# Substitutions in a minibinder against 3-hydroxyacyl-CoA dehydrogenase

The target was 3-hydroxyacyl-CoA dehydrogenase from Propionibacteriales.

Target sequence: MAEAGAPFSAYRTTVREEWLDYNGHMNDASYSVALSEANEVLLETLGLSAGYREEHQSSMFTVETHVRYLAECSRGQSLTASTVVVDADPRRLRLHTELLDDQGRPVATGETLYLHVDIGLGRVTELPADRLRAVEDLRAAHAALPRPAHLGLGVGAPRQRPREDTRQGAERG

Starting binder sequence: MERLEIEVELREEGGKLILYVFGRIYPAPGMRHRQIFEYQVDPNDPEAILKHLKFNIDLILEHAAKL

Every structure here was predicted, and every outcome was computed from those predictions rather than measured.

1. Glu13Asn ranked about the same as the starting design, which remained the baseline. Position 13 lay in the binder's first strand, and neither side chain made a steady contact with the target. The pose shifted and binder Asn56 gained a hydrogen bond to target Tyr69, with no net benefit.

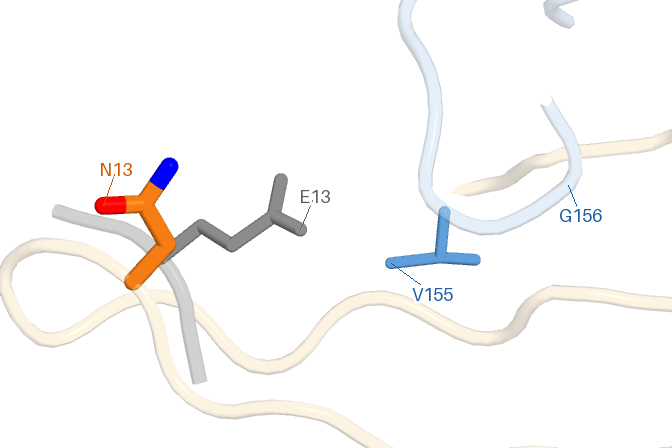
Glu13Asn, with the old side chain in gray, the new one in orange, and target Val155 and Gly156 in blue. The close-ups each come from a single predicted structure, whose polar contacts are dashed; only those that persist from model to model count as bonds in the text.

2. Glu38Trp made the binder far less likely to bind, by the model. Glu38, in the binder's third strand, had paired its backbone with target Val67 and Tyr69. It also hydrogen-bonded to target His66 and lay against Arg68, forming a salt bridge. Tryptophan offered bulk and no negative charge, which probably suited this spot poorly, though the variant had no reliable pose to inspect.

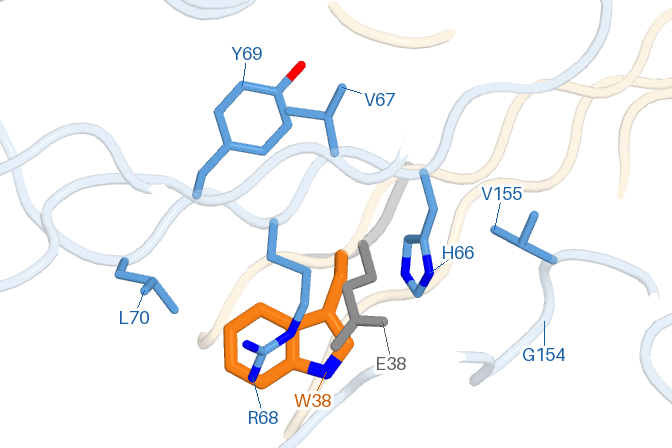
Glu38Trp with target His66, Val67, Arg68 and Tyr69.

3. Together, Glu13Leu, Arg34Pro and Ile36Ala ranked far worse. In the baseline's third strand, Arg34 and Ile36 made backbone hydrogen bonds along target Val63, Thr65 and Val67. Proline cannot donate such a bond, and alanine lacks the bulk that Ile36 set against target His66 and Leu153. Either loss could have mattered, but the substitutions were not separated and the model could not place the variant confidently.

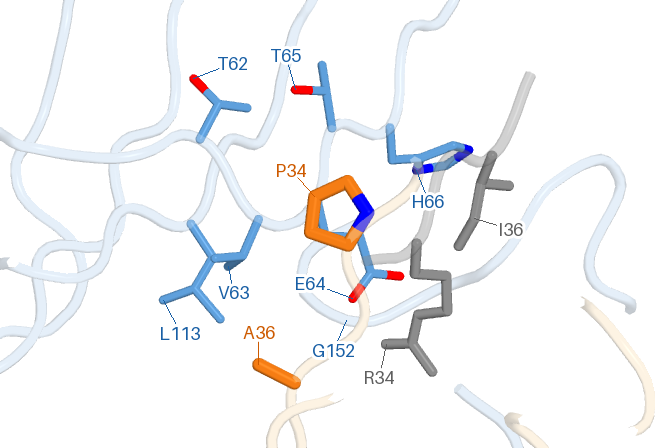
Arg34Pro and Ile36Ala with the target strand from Thr62 to His66.

4. A variant carrying Arg11Glu, Met31Tyr and Glu38Asn was far less likely to bind, by the model, and its pose was uncertain. Binder Arg11 had no steady partner in the baseline, while Met31, in a loop, touched target Gln168. Losing Glu38's salt bridge to target Arg68 was a plausible cause, since asparagine is shorter and neutral, but the other substitutions may have contributed.

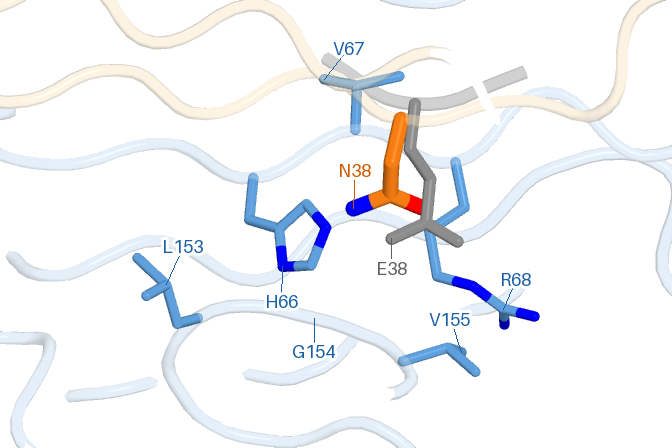
Glu38Asn, laid onto the baseline pose, with target His66, Val67 and Arg68.

5. With His52Gly, the design ranked worse. From the binder's helix, His52 had hydrogen-bonded to target Asp28, and glycine made no lasting contact in its place. The pose moved, and binder Glu38 lost its backbone pairing with target Tyr69. The histidine thus seemed to help seat the wider interface, although glycine may also have loosened the helix.

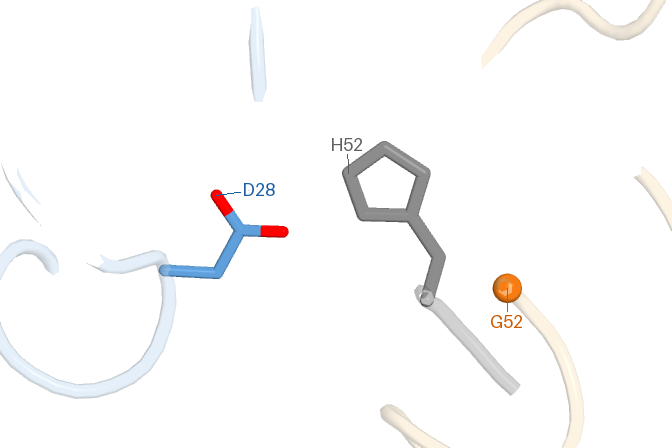
His52Gly with target Asp28.

6. Ile36Arg ranked worse than the baseline. The arginine kept the backbone bonds to target Thr65 and Val67 and even added a hydrogen bond to His66. In the shifted pose, however, it rested against target His66 and Val155, where isoleucine had met His66 and Leu153. A compact hydrophobic side chain apparently suited this patch better than a long, charged one.

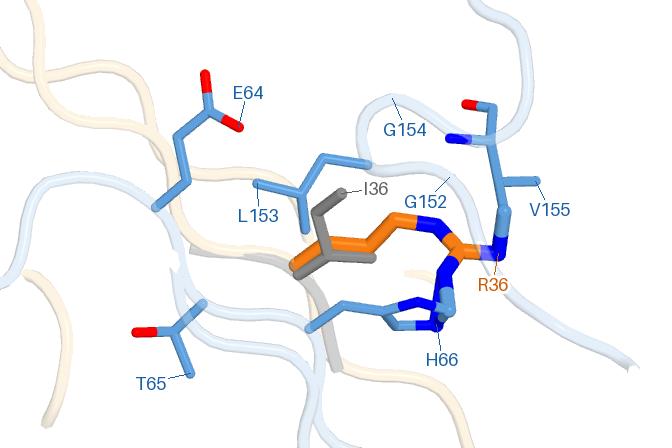
Ile36Arg with target Thr65, His66, Leu153 and Val155.

7. The model rated Glu38Phe far less likely to bind and found no convincing pose for it. Phenylalanine's ring could replace neither the salt bridge to target Arg68 nor the hydrogen bond to target His66. As with tryptophan, an aromatic surface appeared to be a poor trade for those polar contacts.

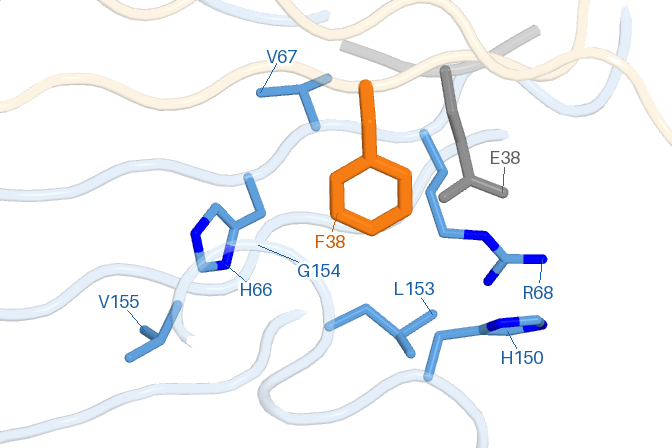
Glu38Phe with target His66, Val67 and Arg68.

8. Combining Glu38Lys, Tyr39Phe and Leu67Asn gave a variant that ranked far worse, with no dependable pose. Lysine reversed the charge that had faced target Arg68, and phenylalanine lacked the hydroxyl of binder Tyr39, which had hydrogen-bonded to target Asp28. Leu67, at the binder's end, had no steady target contact. Charge repulsion was a reasonable suspect, though this variant did not isolate it.

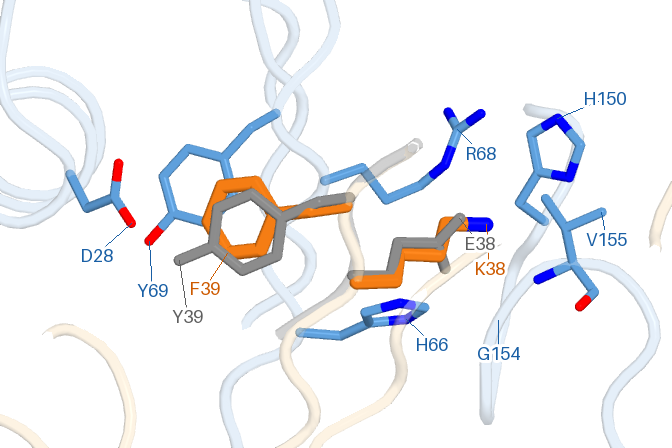
Glu38Lys and Tyr39Phe, laid onto the baseline pose, with target Asp28, His66, Arg68 and Tyr69.

9. Pro27Asp, His33Ile and Ile36Arg left the design less likely to bind, by the model. Binder Pro27 had sat in a loop without a steady partner, while His33 touched target Val63 and hydrogen-bonded to the backbone of Thr62. The new pose was too uncertain to read. Ile36Arg had already ranked worse alone, so the result said little about its companions.

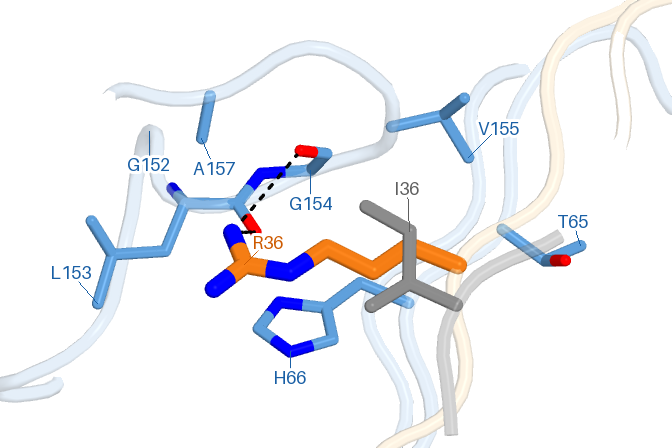
Ile36Arg with target Thr65, His66 and Leu153.

10. Met31Arg left the ranking essentially unchanged and was not kept. This binder loop position lost its contact with target Gln168, and as the pose adjusted, binder Ile36 traded target Leu153 for Gly154. The methionine's contact appeared to be dispensable.

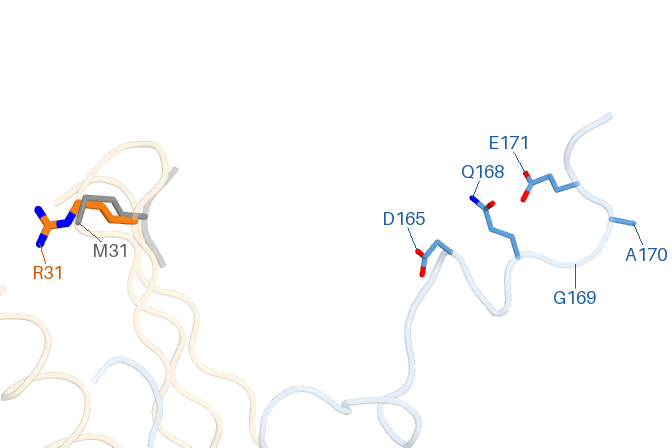
Met31Arg with target Asp165, Gln168 and Glu171.

11. Glu38Val ranked far worse, and the model could not settle on a placement. Valine generally favors strands, but its short, nonpolar side chain could not reproduce glutamate's bonds to target His66 and Arg68. With small and large replacements faring alike, the loss of the acidic group looked a better explanation than crowding.

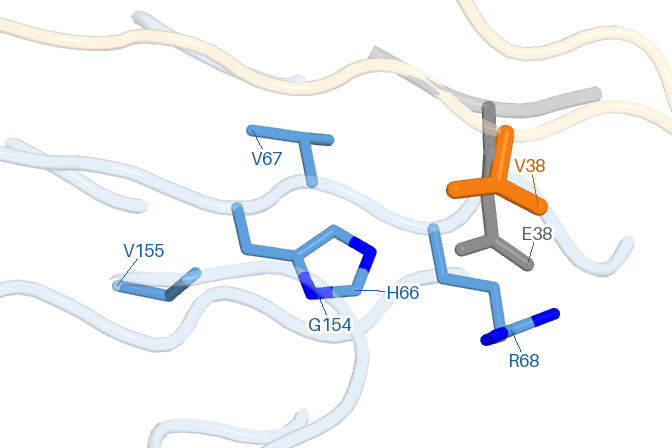
Glu38Val with target His66, Val67 and Arg68.

12. Tyr39Arg was far more likely to bind, by the model, and became the new baseline. In the binder's third strand, tyrosine had hydrogen-bonded to target Asp28 and leaned against Tyr69. Arginine kept the contact with that ring and formed a salt bridge to Asp28, so charge pairing probably drove the gain. The shifted pose also let binder Asn56 hydrogen-bond to target Tyr69, although that bond had appeared with Glu13Asn without improving the ranking.

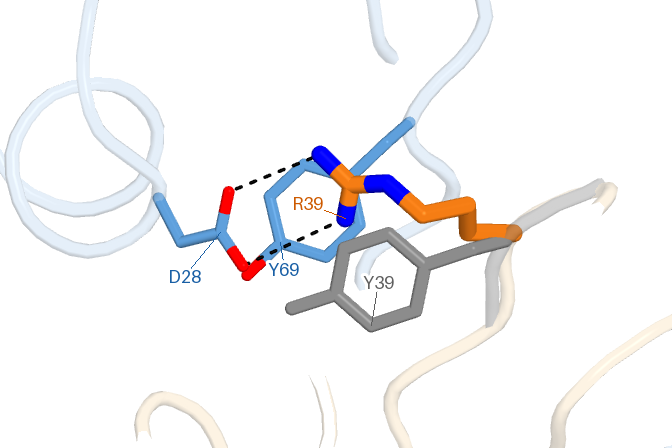
Tyr39Arg with target Asp28 and Tyr69.

13. Phe55Ser, added on top of Arg39, ranked better and was carried forward. Phe55, in the binder's helix, had pressed a nonpolar ring against target Asp28. Serine stayed in contact as the pose shifted and added a hydrogen bond to that aspartate. A small hydroxyl group was presumably a better neighbor for the charged side chain.

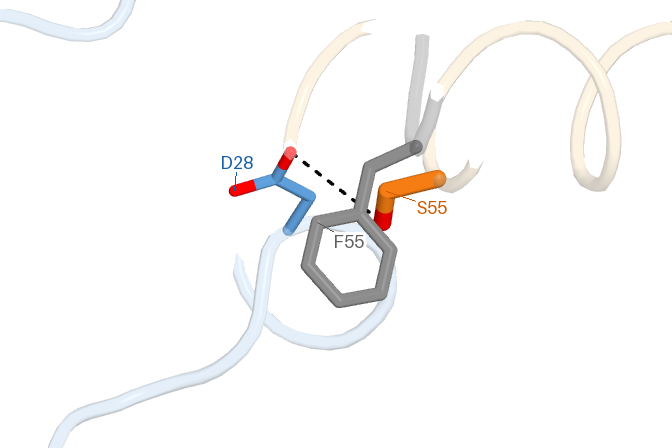
Phe55Ser with target Asp28.

14. Arg24Asp ranked level with the baseline, which stayed as it was. Neither residue at this position in the binder's second strand engaged the target steadily, which may explain why the charge reversal was tolerated. The pose changed and binder Arg32 gained a salt bridge to target Glu64, without lifting the ranking.

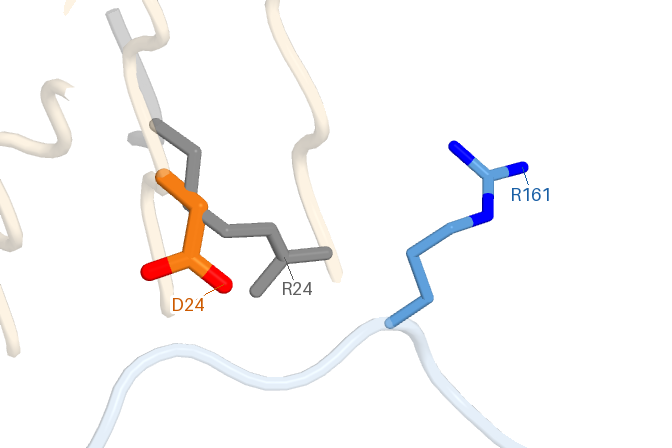
Arg24Asp with target Arg161.

15. By the model, Phe22Tyr was about as likely to bind as the baseline, and it was set aside. Phe22, in the binder's second strand, had rested on target Val155. Tyrosine instead lay against target Arg161 and hydrogen-bonded to it, seemingly an even exchange.

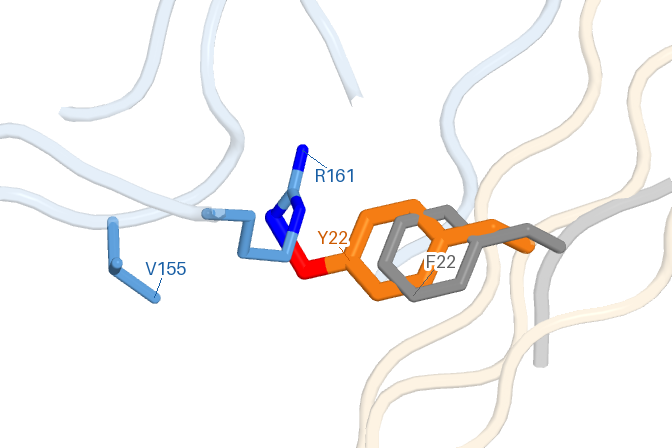
Phe22Tyr with target Val155 and Arg161.

16. Arg11Ser, Phe22Tyr and Arg34Ala together made no real difference to the ranking and were not retained. Neither Ser11 nor Tyr22 held a target contact, while binder Arg32 met target Val155 in the altered pose. Ala34 lost arginine's contact with target Glu64 but kept the backbone bonds to Val63 and Thr65. Taken with the earlier proline variant, this suggested that position 34 mattered chiefly for its backbone.

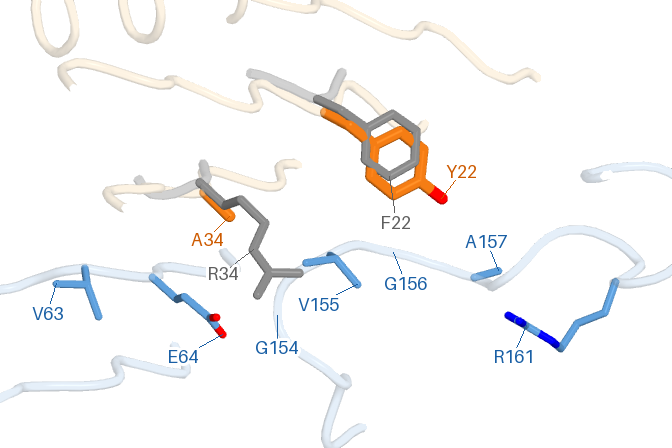
Arg34Ala and Phe22Tyr with target Val63, Glu64, Val155 and Arg161.

17. The ranking held steady with Arg11Leu, so the baseline kept its arginine. Although the pose shifted, neither side chain at this site in the binder's first strand touched the target consistently. Swapping a charged residue for a hydrophobic one apparently had little to disturb.

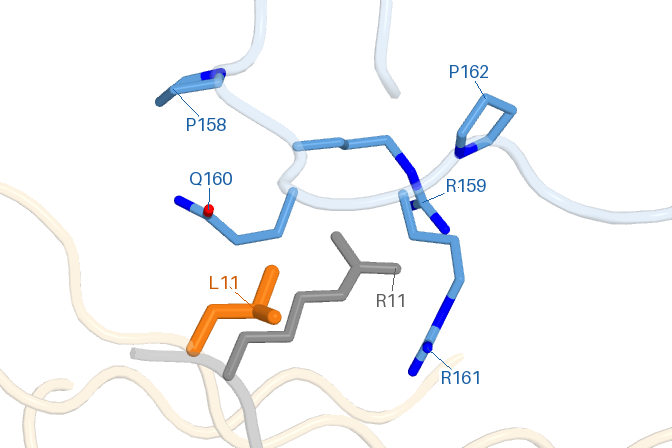
Arg11Leu with the target segment from Pro158 to Pro162.

18. With His33Ile, Lys51Tyr and Leu53Ala, the design was more likely to bind, by the model, and became the baseline. Ile33 kept histidine's contact with target Val63, offering it a more hydrophobic partner. In the binder's helix, Tyr51 only grazed target Asp21, where lysine had formed a salt bridge, and position 53 had no steady contact before or after. The pose shifted to bring binder Ile36 against target Leu153. Better nonpolar packing may have outweighed the lost bridge, but no single substitution could be credited.

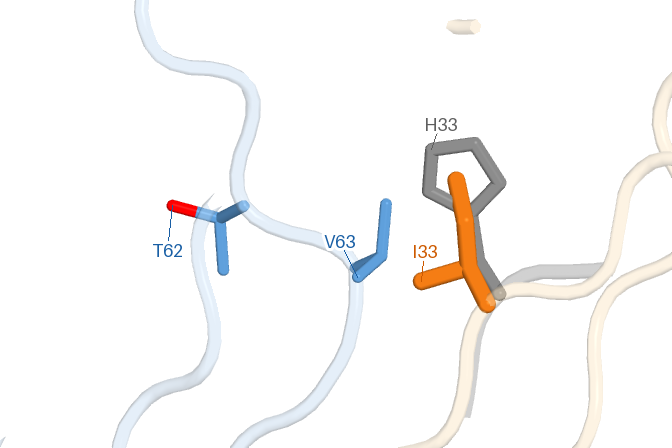
His33Ile with target Thr62 and Val63.

The best design overall carried His33Ile, Tyr39Arg, Lys51Tyr, Leu53Ala and Phe55Ser. It ranked far better than the start, and its interface was predicted with confidence.

Final binder sequence: MERLEIEVELREEGGKLILYVFGRIYPAPGMRIRQIFERQVDPNDPEAILYHAKSNIDLILEHAAKL

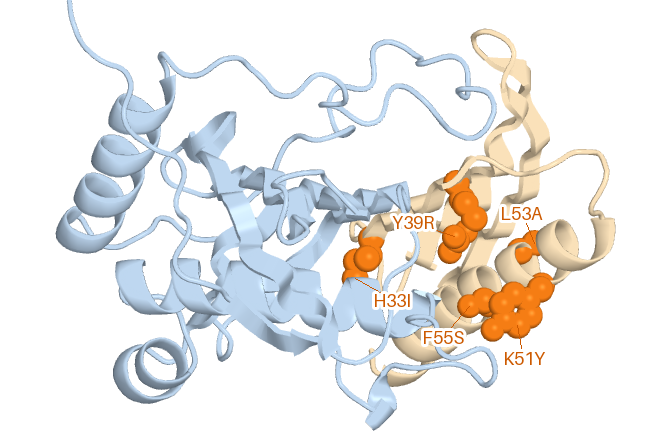
The whole final complex, with the target in pale blue, the binder in pale orange and the side chains that differ from the start as orange spheres.

For this target, the predictions favored a binder whose third strand paired, through the backbones of positions 34, 36 and 38, with the target strand from Val63 to Tyr69. Along it they preferred glutamate at 38, facing target His66 and Arg68, and isoleucine over arginine at 36, beside target Leu153. Binder Ile33 and Phe37 added nonpolar contacts with target Val63, Val67 and Tyr69, though neither position was varied alone.

Around target Asp28, the predictions favored positive charge and hydrogen-bond donors: arginine at binder position 39, histidine at 52 and serine at 55, joined in the final model by Asn56. Single substitutions at binder positions 11, 13, 22, 24 and 31 made little difference.

The clearest thing to avoid, by the model, was replacing Glu38, since every variant that did so ranked far worse. Glycine at 52, tyrosine at 39 and phenylalanine at 55 were also less favored, and proline within the pairing strand was a likely liability.